Designing a minibinder against Shewanella RecX

How does a small helical protein hold on to a surface that mixes charge with grease? That is the problem posed by this site on the regulatory protein RecX from Shewanella. Its helices offer arginines and lysines beside methionines and a tyrosine, with a few glycines leaving the backbone exposed, and the chain ends in an acidic tail.

Our target is: MDVAVALLARRDYGREQLKSRLLGKGFESSEVEQTLDSLEAKGFIDDQRFAAALLRSHIAKAHGPGKVRQALMQKGLNKQCIEQVLDASDCDWFALARTRALKKFGDSPADDMKEKARRIRHLMGQGFSYDQVAYALEYDPYD

Our starting binder is: MSEAEKIAKLMEKVMEIVEEGAKEATTEEGKKLEKQAEETFEEIKEIAAKMSSGKVGEEEQKKLMKELKDKAFDLGYLAFYFFKALKKQRAQ

Co-folded model of the target and the binder:
């Protein structure tokens, strides 16, 4: 308990992330689970809150939803929790993709198909879906 | 266009970009992801073709739409990891 409280005083954790830290410090598995259950019941850990905070951090960096999903999965969050947090978000992913594109490429249109493909690959690599990328670059996604 | 046809068309565009990027893929990770993306896209086309056949009832249409959306989600994920692998390759 005291070690877990000290860790939480420094930063927020998801349940699985905190579990891994406590097991890595040598605590017994059943003791760790009891501690996590107690902390969760008291509201000191909450995976929805943790995921929402990470989502906001990624949005501030103009990352797309695919990059958010990868980061949350790496933190041990399950797929249902991840999709619930993304669905609850009021983020305009299309606008965020456009913000990213303007910052990276400016207002100038691509001069040829090779540059167009490079821009699409960049934005998709930042986690944006193709329709979000097409919107960001002012392309018809169905053309 | 129907919703199914719109999804299939968007996934076709995704696959075109993956195929163009595959010309630069030199790692086994990148080649595996590209192959998985191709397989997923073939499944998407099959599902969309069934839905367009006019030979499926309303309940089967709902089941196929759910499956189509699941496969489209998978292809988007595979494309994301593929482009990430290309970026990592270029950084080396």
């Amino acid at each position: 308990m005291d070690v877990a409280v000290a860790l939480l005083a420094r930063r927020d954790y998801g349940r699985e992330q905190l579990k891994s830290r406590l097991l890595g410090k040598g605590f017994e598995s059943s003791e760790v689970e009891q501690t996590l259950d107690s902390l969760e019941a008291k509201g000191f850990i909450d995976d929805q809150r943790f995921a929402a905070a990470l989502l906001r951090s990624h949005i501030a960096k103009a990352h797309g939803p695919g990059k958010v999903r990868q980061a949350l999965m790496q933190k041990g969050l399950n797929k249902q929790c991840i999709e619930q947090v993304l669905d609850a978000s009021d983020c305009d992913w299309f606008a965020l993709a456009r913000t990213r594109a303007l910052k990276k490429f400016g207002d100038s249109p691509a001069d040829d198909m090779k540059e167009k493909a490079r821009r699409i690959r960049h934005l998709m690599g930042q986690g944006f879906s193709y329709d979000q990328v097409a919107y960001a670059l002012e392309y018809d996604p169905y053309d | 266009m129907s919703e199914a046809e719109k999804i299939a068309k968007l996934m076709e565009k995704v696959m075109e970009i993956v195929e163009e990027g595959a010309k630069e893929a030199t790692t086994e990770e990148g080649k595996k992801l590209e192959k998985q993306a191709e397989e997923t896209f073939e499944e998407i086309k099959e599902i969309a073709a069934k839905m367009s056949s006019g030979k499926v009832g309303e309940e089967e249409q709902k089941k196929l739409m759910k499956e189509l959306k699941d496969k489209a989600f998978d292809l988007g994920y595979l494309a994301f990891y593929f482009f990430k692998a290309l970026k990592k390759q270029r950084a080396q």

The binder faces the site with its first and third helices. Every structure and outcome here is computed, and none has been confirmed by experiment. Mutations are always in the binder, and each variant is built on and compared with the best design so far, the incumbent.

1. We begin with Lys6Leu, in the first helix, where the lysine rests against Tyr142 in the target's tail. For the complex, this is predicted to be an affinity-reducing change. The variant has no reliable pose, so we cannot read its contacts. Perhaps a long, positive side chain suits the acidic tail better than a branched hydrocarbon does. We keep the lysine.

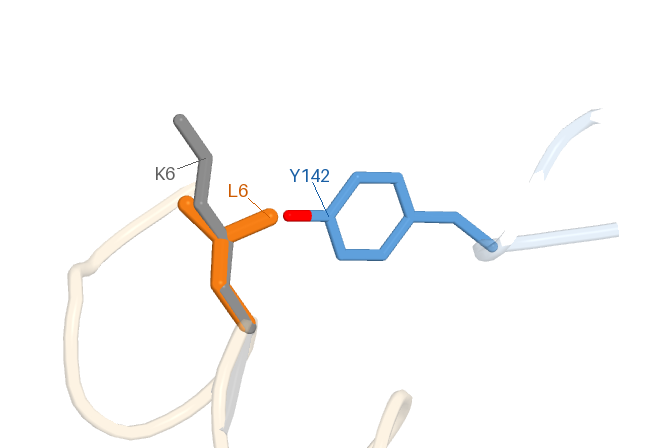
Lys6Leu laid onto the incumbent's pose near Tyr142, with the old side chain gray, the new one orange and the target's residues blue. Only one of the repeated predictions is pictured each time, with dashes for its possible hydrogen bonds; a bond that most other predictions lack is treated as absent in the text.

2. Next we pair Leu10Lys with Phe73Gln. Leu10, in the first helix, touches the target's Asp131, Pro141 and Tyr142, while Phe73, in the third, lies against its Arg69. In the presence of both mutations, predicted binding is enhanced. Lys10 keeps the leucine's neighbours and adds a salt bridge to Asp131, whereas Gln73 finds no lasting partner. Elsewhere, binder Ile17 reaches target Ala117, and binder Tyr77 leaves target Met73. Pairing a charge with the aspartate is an appealing explanation, but we cannot divide the credit. Both mutations enter the incumbent.

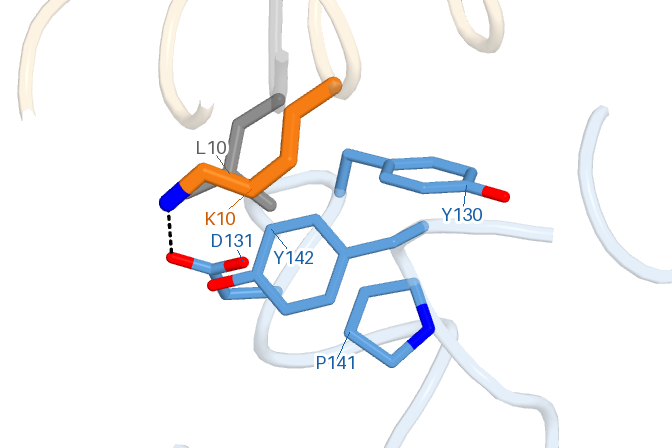
Leu10Lys beside the target's Tyr130, Asp131, Pro141 and Tyr142.

3. Lys13Ile replaces a first-helix lysine that touches the target's Tyr130 and Asp143 and hydrogen-bonds to the backbone of Asp143. Here's what it does in the model: it lowers affinity sharply. No trustworthy pose emerges. Isoleucine has neither the reach nor the amino group for that bond, which probably helps secure the tail. Lys13 stays.

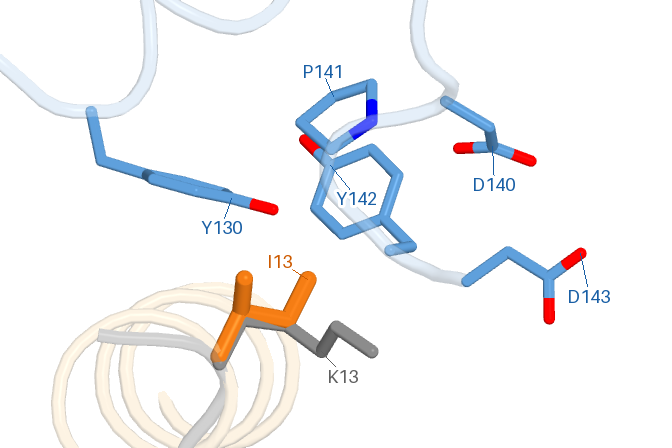
Lys13Ile laid onto the incumbent's pose, near the target's Tyr130 and its tail from Asp140 to Asp143.

4. Now take Met1Ile with Lys9Asn. Met1, at the binder's free end, and Lys9, in the first helix, both lean on the target's Tyr142. The predicted grip of this variant loosens greatly. Again the binder cannot be placed with confidence. Both replacements are shorter and may cover the ring less well, and asparagine is a poor helix former, but either mutation could be responsible. Neither is kept.

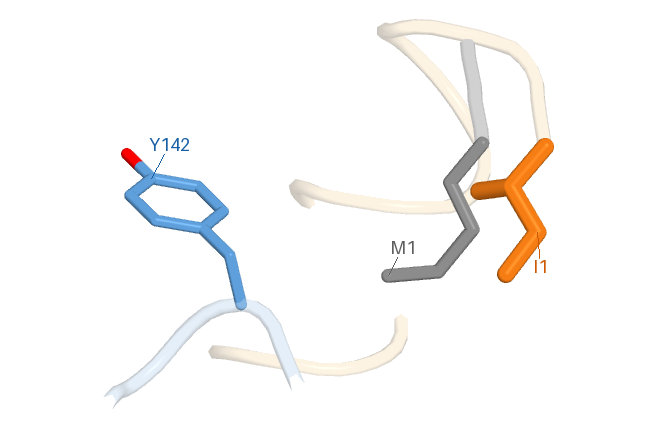
Met1Ile with the target's Tyr142.

5. Gly76Asp adds a side chain in the third helix, where the glycine has no consistent contact with the target. Modelled binding after this mutation improves greatly. Asp76 sits against the target's Ser129 and hydrogen-bonds to the backbone of Tyr130. Binder Tyr77 also gains target Gly66 and Met73, and binder Phe80 gains target Gln126. The likely reason is that a carboxylate satisfies an exposed backbone NH and helps seat the whole helix. This becomes the incumbent.

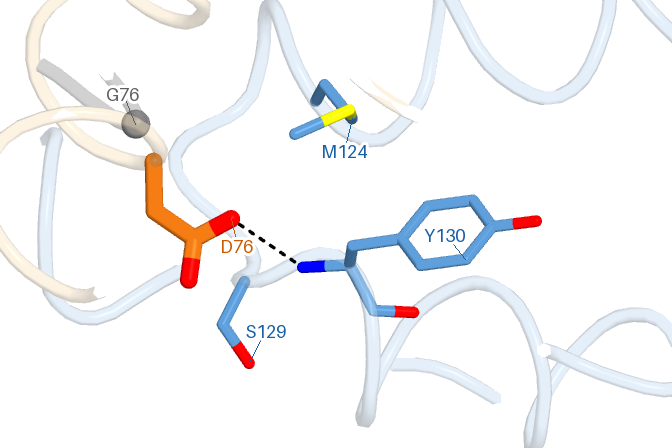
Gly76Asp facing the target's Met124, Ser129 and Tyr130.

6. Phe80Ile, one turn along, replaces a ring that spans the target's Gly66, Lys67, Gln70 and the stretch from Gly125 to Gly127. It makes predicted binding much weaker. Ile80 reaches only target Met124 and Gly127, and the pose shifts, with binder Val14 losing Met124 and binder Tyr77 losing target Met73. A flat ring can lie across glycine-rich backbone in a way that a short, branched side chain apparently cannot. We keep Phe80.

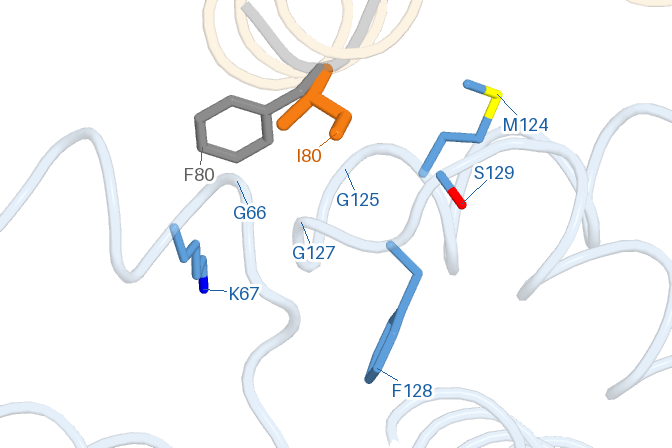
Phe80Ile among target residues including Gly66, Lys67, Met124, Gly125 and Gly127.

7. Lys84Gln changes a third-helix lysine that both touches and hydrogen-bonds to the target's Gln70. In the modelled complex, this is an affinity-enhancing change. Gln84 keeps the hydrogen bond but not the packing, and binder Tyr77 again leaves target Met73. The contacts alone do not explain the gain, though shedding a positive charge may help near a target helix bearing Lys67 and Arg69. Gln84 is carried forward.

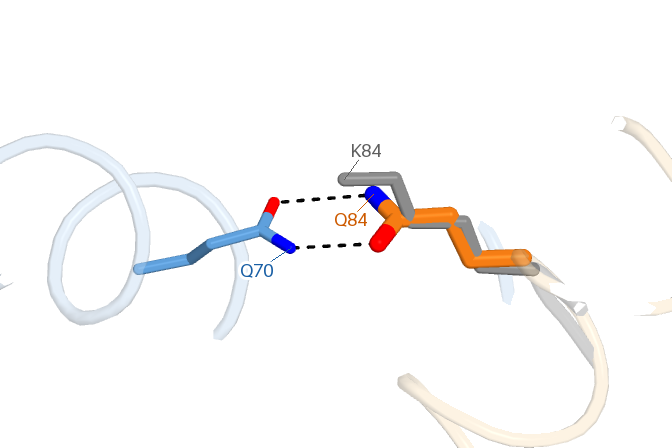
Lys84Gln next to the target's Gln70.

8. Val14Met comes together with Ala79Ile. Val14, in the first helix, nestles against the target's Met124 and Tyr130, and Ala79, in the third, just grazes Met124. With both present, predicted binding is greatly diminished. Met14 keeps the same partners and Ile79 now presses on Met124. However, the binder's Asp76 and Gln84 lose their hydrogen bonds, and its Tyr77 loses target Gly66. Extra bulk from one or both mutations may wedge the third helix away. The incumbent stands.

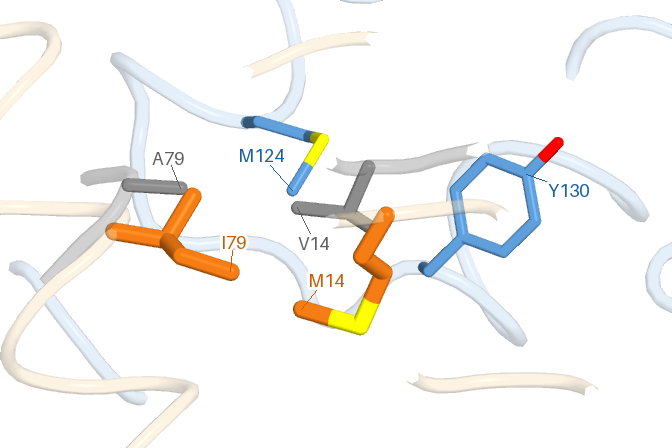
Val14Met and Ala79Ile around the target's Met124 and Tyr130.

9. Val18Leu enlarges a first-helix residue that makes no regular contact with the target. What does it do to this binder? It leaves predicted affinity about the same. The leucine does not engage the target either, so its extra carbon presumably has little to influence. We stay with valine.

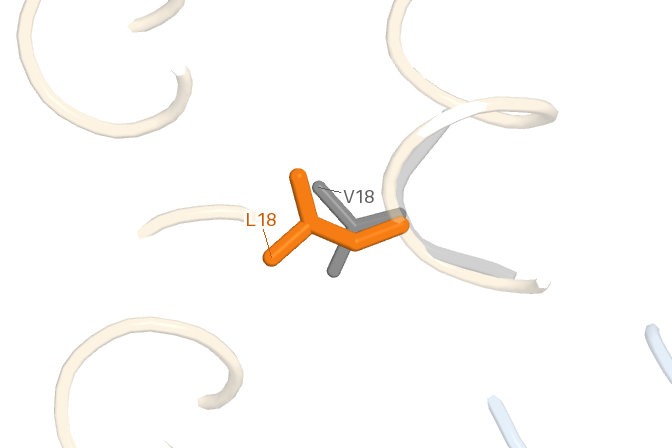
Val18Leu, with no target residue close enough to be drawn.

10. Phe83Tyr adds a hydroxyl to a third-helix ring that lies against the target's Arg121 and Met124. The modelled grip on the target loosens. Tyr83 retains Arg121 but not Met124. Binder Ile17 picks up target Met124 and Tyr130, but binder Lys10 loses Tyr130, and both the salt bridge from binder Glu24 to Arg121 and the Gln84 hydrogen bond disappear. The spot seems to favor a wholly nonpolar ring, so Phe83 remains.

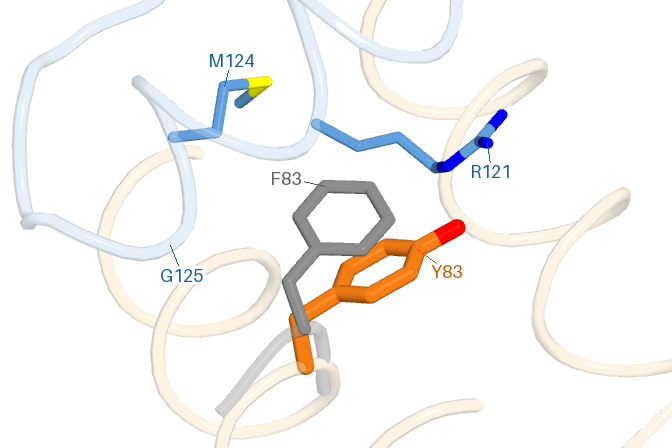
Phe83Tyr beside the target's Arg121, Met124 and Gly125.

11. Val14Ile adds a single carbon to the valine against the target's Met124 and Tyr130. Computed binding deteriorates. Isoleucine touches the same two residues, so the contacts offer no explanation. A tight space would fit both this result and the earlier methionine variant, although that one carries a second mutation. Val14 stays.

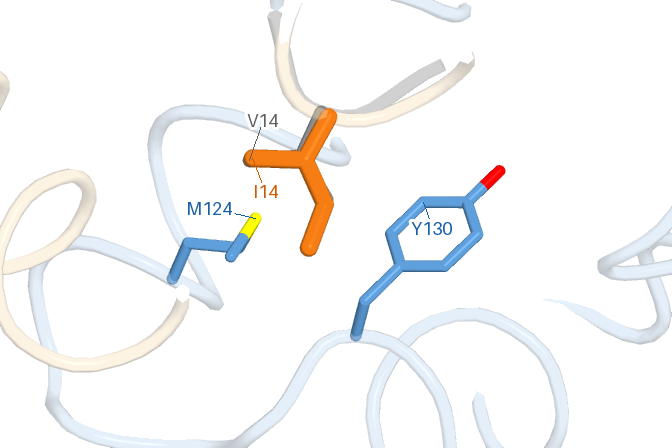
Val14Ile against the target's Met124 and Tyr130.

12. Phe83Gln swaps the ring on the target's Arg121 and Met124 for an amide. This makes binding weaker in the prediction. Gln83 touches target Arg121 and Gly125 but not Met124, which binder Ile17 picks up. As with tyrosine, binder Lys10 loses target Tyr130 and the Glu24 salt bridge goes. Both replacements bring a polar group and give up the methionine, which suggests that nonpolar contact matters here. We keep phenylalanine.

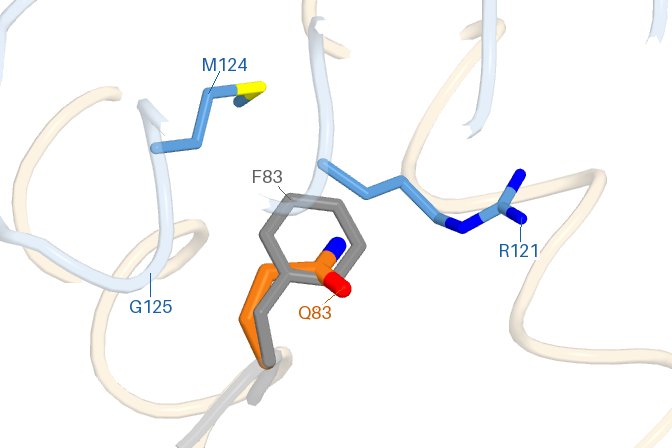
Phe83Gln near the target's Arg121, Met124 and Gly125.

13. Consider Lys9Arg with Leu86Met. Lys9 lies along the target's Tyr142, and Leu86, in the third helix, meets its Arg121. Together they are predicted to be roughly affinity-neutral. Arg9 keeps the packing and adds a hydrogen bond to the Tyr142 backbone, while Met86 has no stable contact. Arg121 loses its salt bridge with binder Glu24, but also its unfavorable closeness to binder Arg90. Gains and losses may cancel, and neither mutation is adopted.

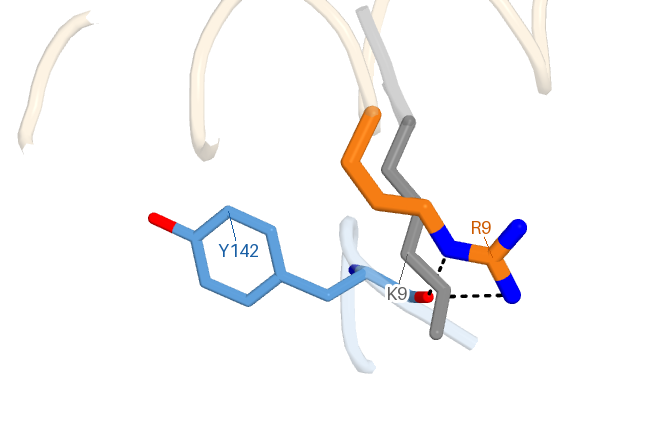
Lys9Arg alongside the target's Tyr142.

14. Leu86Asn changes that same leucine against the target's Arg121, this time alone. In its presence, modelled binding appears diminished. Asn86 makes no persistent contact, the Glu24 salt bridge is lost, and binder Lys10 leaves target Tyr130. The methionine variant also loses the contact and the bridge, so those may not be the whole story. Asparagine's polarity and poor fit in helices could matter, or Arg9 may have compensated earlier. Leu86 stays.

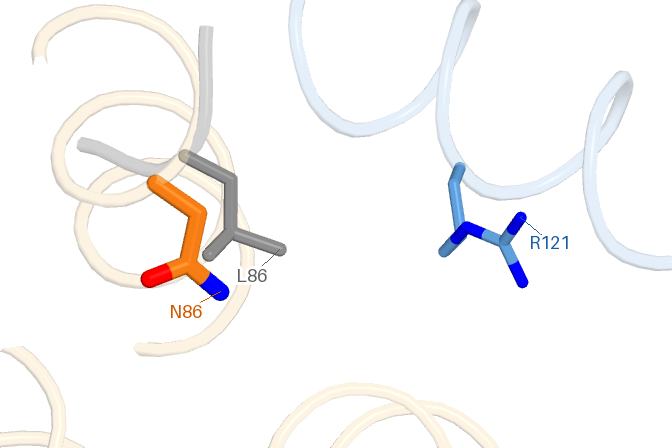
Leu86Asn near the target's Arg121.

15. Lys6Arg is paired with Lys87Ile. Lys6 rests on the target's Tyr142, and Lys87, in the third helix, only brushes its Gln126. Here's what the pair does: it lowers predicted affinity. Arg6 still meets Tyr142, and Ile87 has no steady partner. Such small contact changes do not account for the result, and we cannot blame either mutation alone. Both lysines remain.

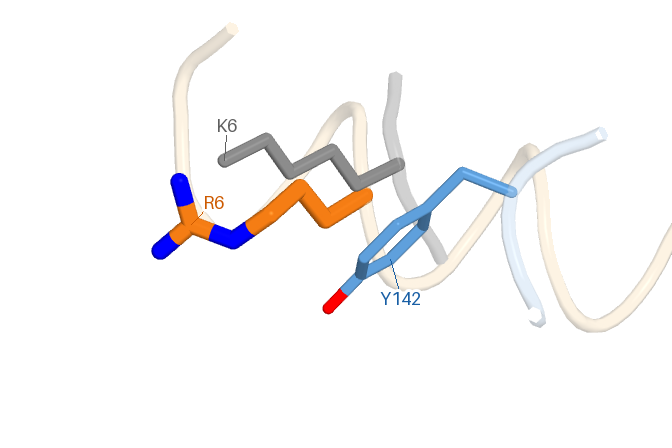
Lys6Arg with the target's Tyr142.

16. Asp76Val replaces the aspartate that touches the target's Ser129 and bonds to its Tyr130 backbone. The predicted grip loosens markedly. Val76 only skims target Met124 and Ser129, and binder Tyr77 loses target Gly66. Valine is similar in size but cannot accept a hydrogen bond. Since glycine also fares much worse, the polar interaction probably matters more than filling the space. Asp76 is retained.

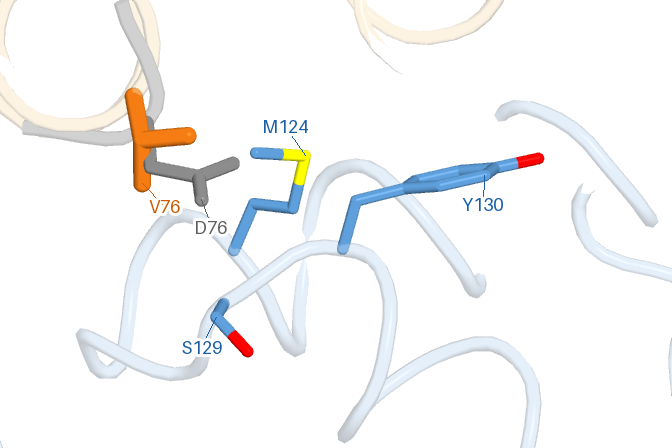
Asp76Val facing the target's Met124, Ser129 and Tyr130.

17. Tyr77Gln replaces a third-helix ring that, in the incumbent, touches the target's Gly66 and Arg69 and hydrogen-bonds to the backbone of Gln70. Predicted binding after this mutation improves. Gln77 keeps both packing partners and bonds to the Gly66 backbone instead. Binder Gln73 now lies against target Arg69 and hydrogen-bonds to both Arg69 and Glu83. The slimmer side chain may let its neighbour settle into this polar patch. This variant becomes the incumbent.

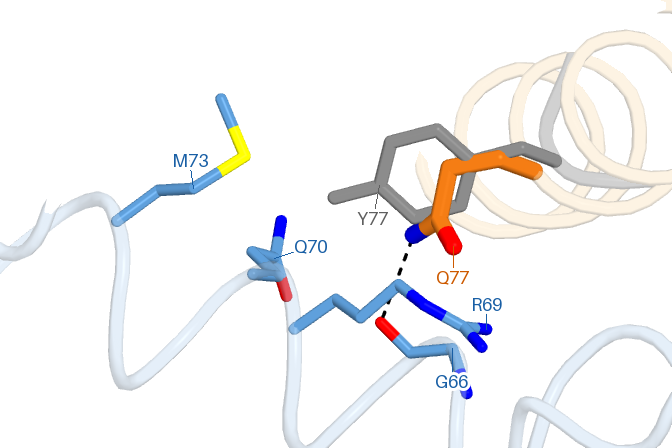
Tyr77Gln among the target's Gly66, Arg69, Gln70 and Met73.

Our best design therefore carries Leu10Lys, Phe73Gln, Gly76Asp, Tyr77Gln and Lys84Gln. It has a confidently modelled interface and is predicted to bind far better than the starting binder.

Its sequence is: MSEAEKIAKKMEKVMEIVEEGAKEATTEEGKKLEKQAEETFEEIKEIAAKMSSGKVGEEEQKKLMKELKDKAQDLDQLAFYFFQALKKQRAQ

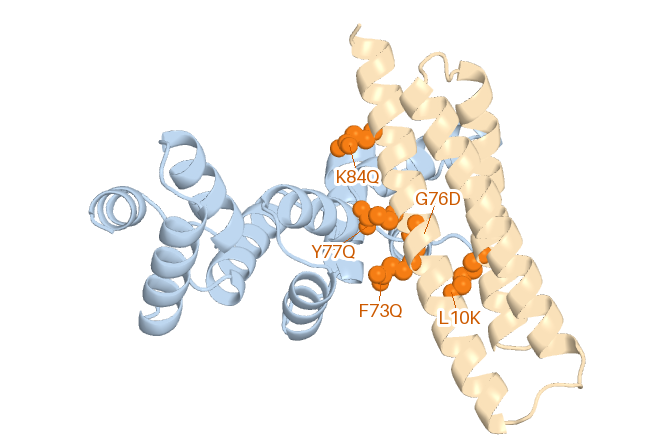
The whole final complex, with the target pale blue, the binder pale orange and the side chains that differ from the start as orange spheres.

So what does this target want? Along the binder's third helix, the predictions favor aspartate at 76 for the target's Tyr130 backbone, and phenylalanine at 80 across its glycine-rich patch. They favor another phenylalanine at 83, against the target's Arg121 and Met124, with leucine nearby at 86. Toward the target's Gly66, Arg69 and Gln70, they favor neutral hydrogen-bonding glutamines at 77 and 84. Gln73 joins that network, although it is never tested alone.

Along the first helix, the predictions favor long, positive side chains facing the target's acidic tail, most clearly Lys13 and also Lys6. Lys9, and Lys10 with its bridge to target Asp131, fit that picture, with evidence only from paired mutations. Position 14 does best as a small valine. The things to avoid, on these predictions, are branched hydrocarbons at 6, 13, 76 or 80, polar groups at 83, asparagine at 86, and added bulk around the target's Met124.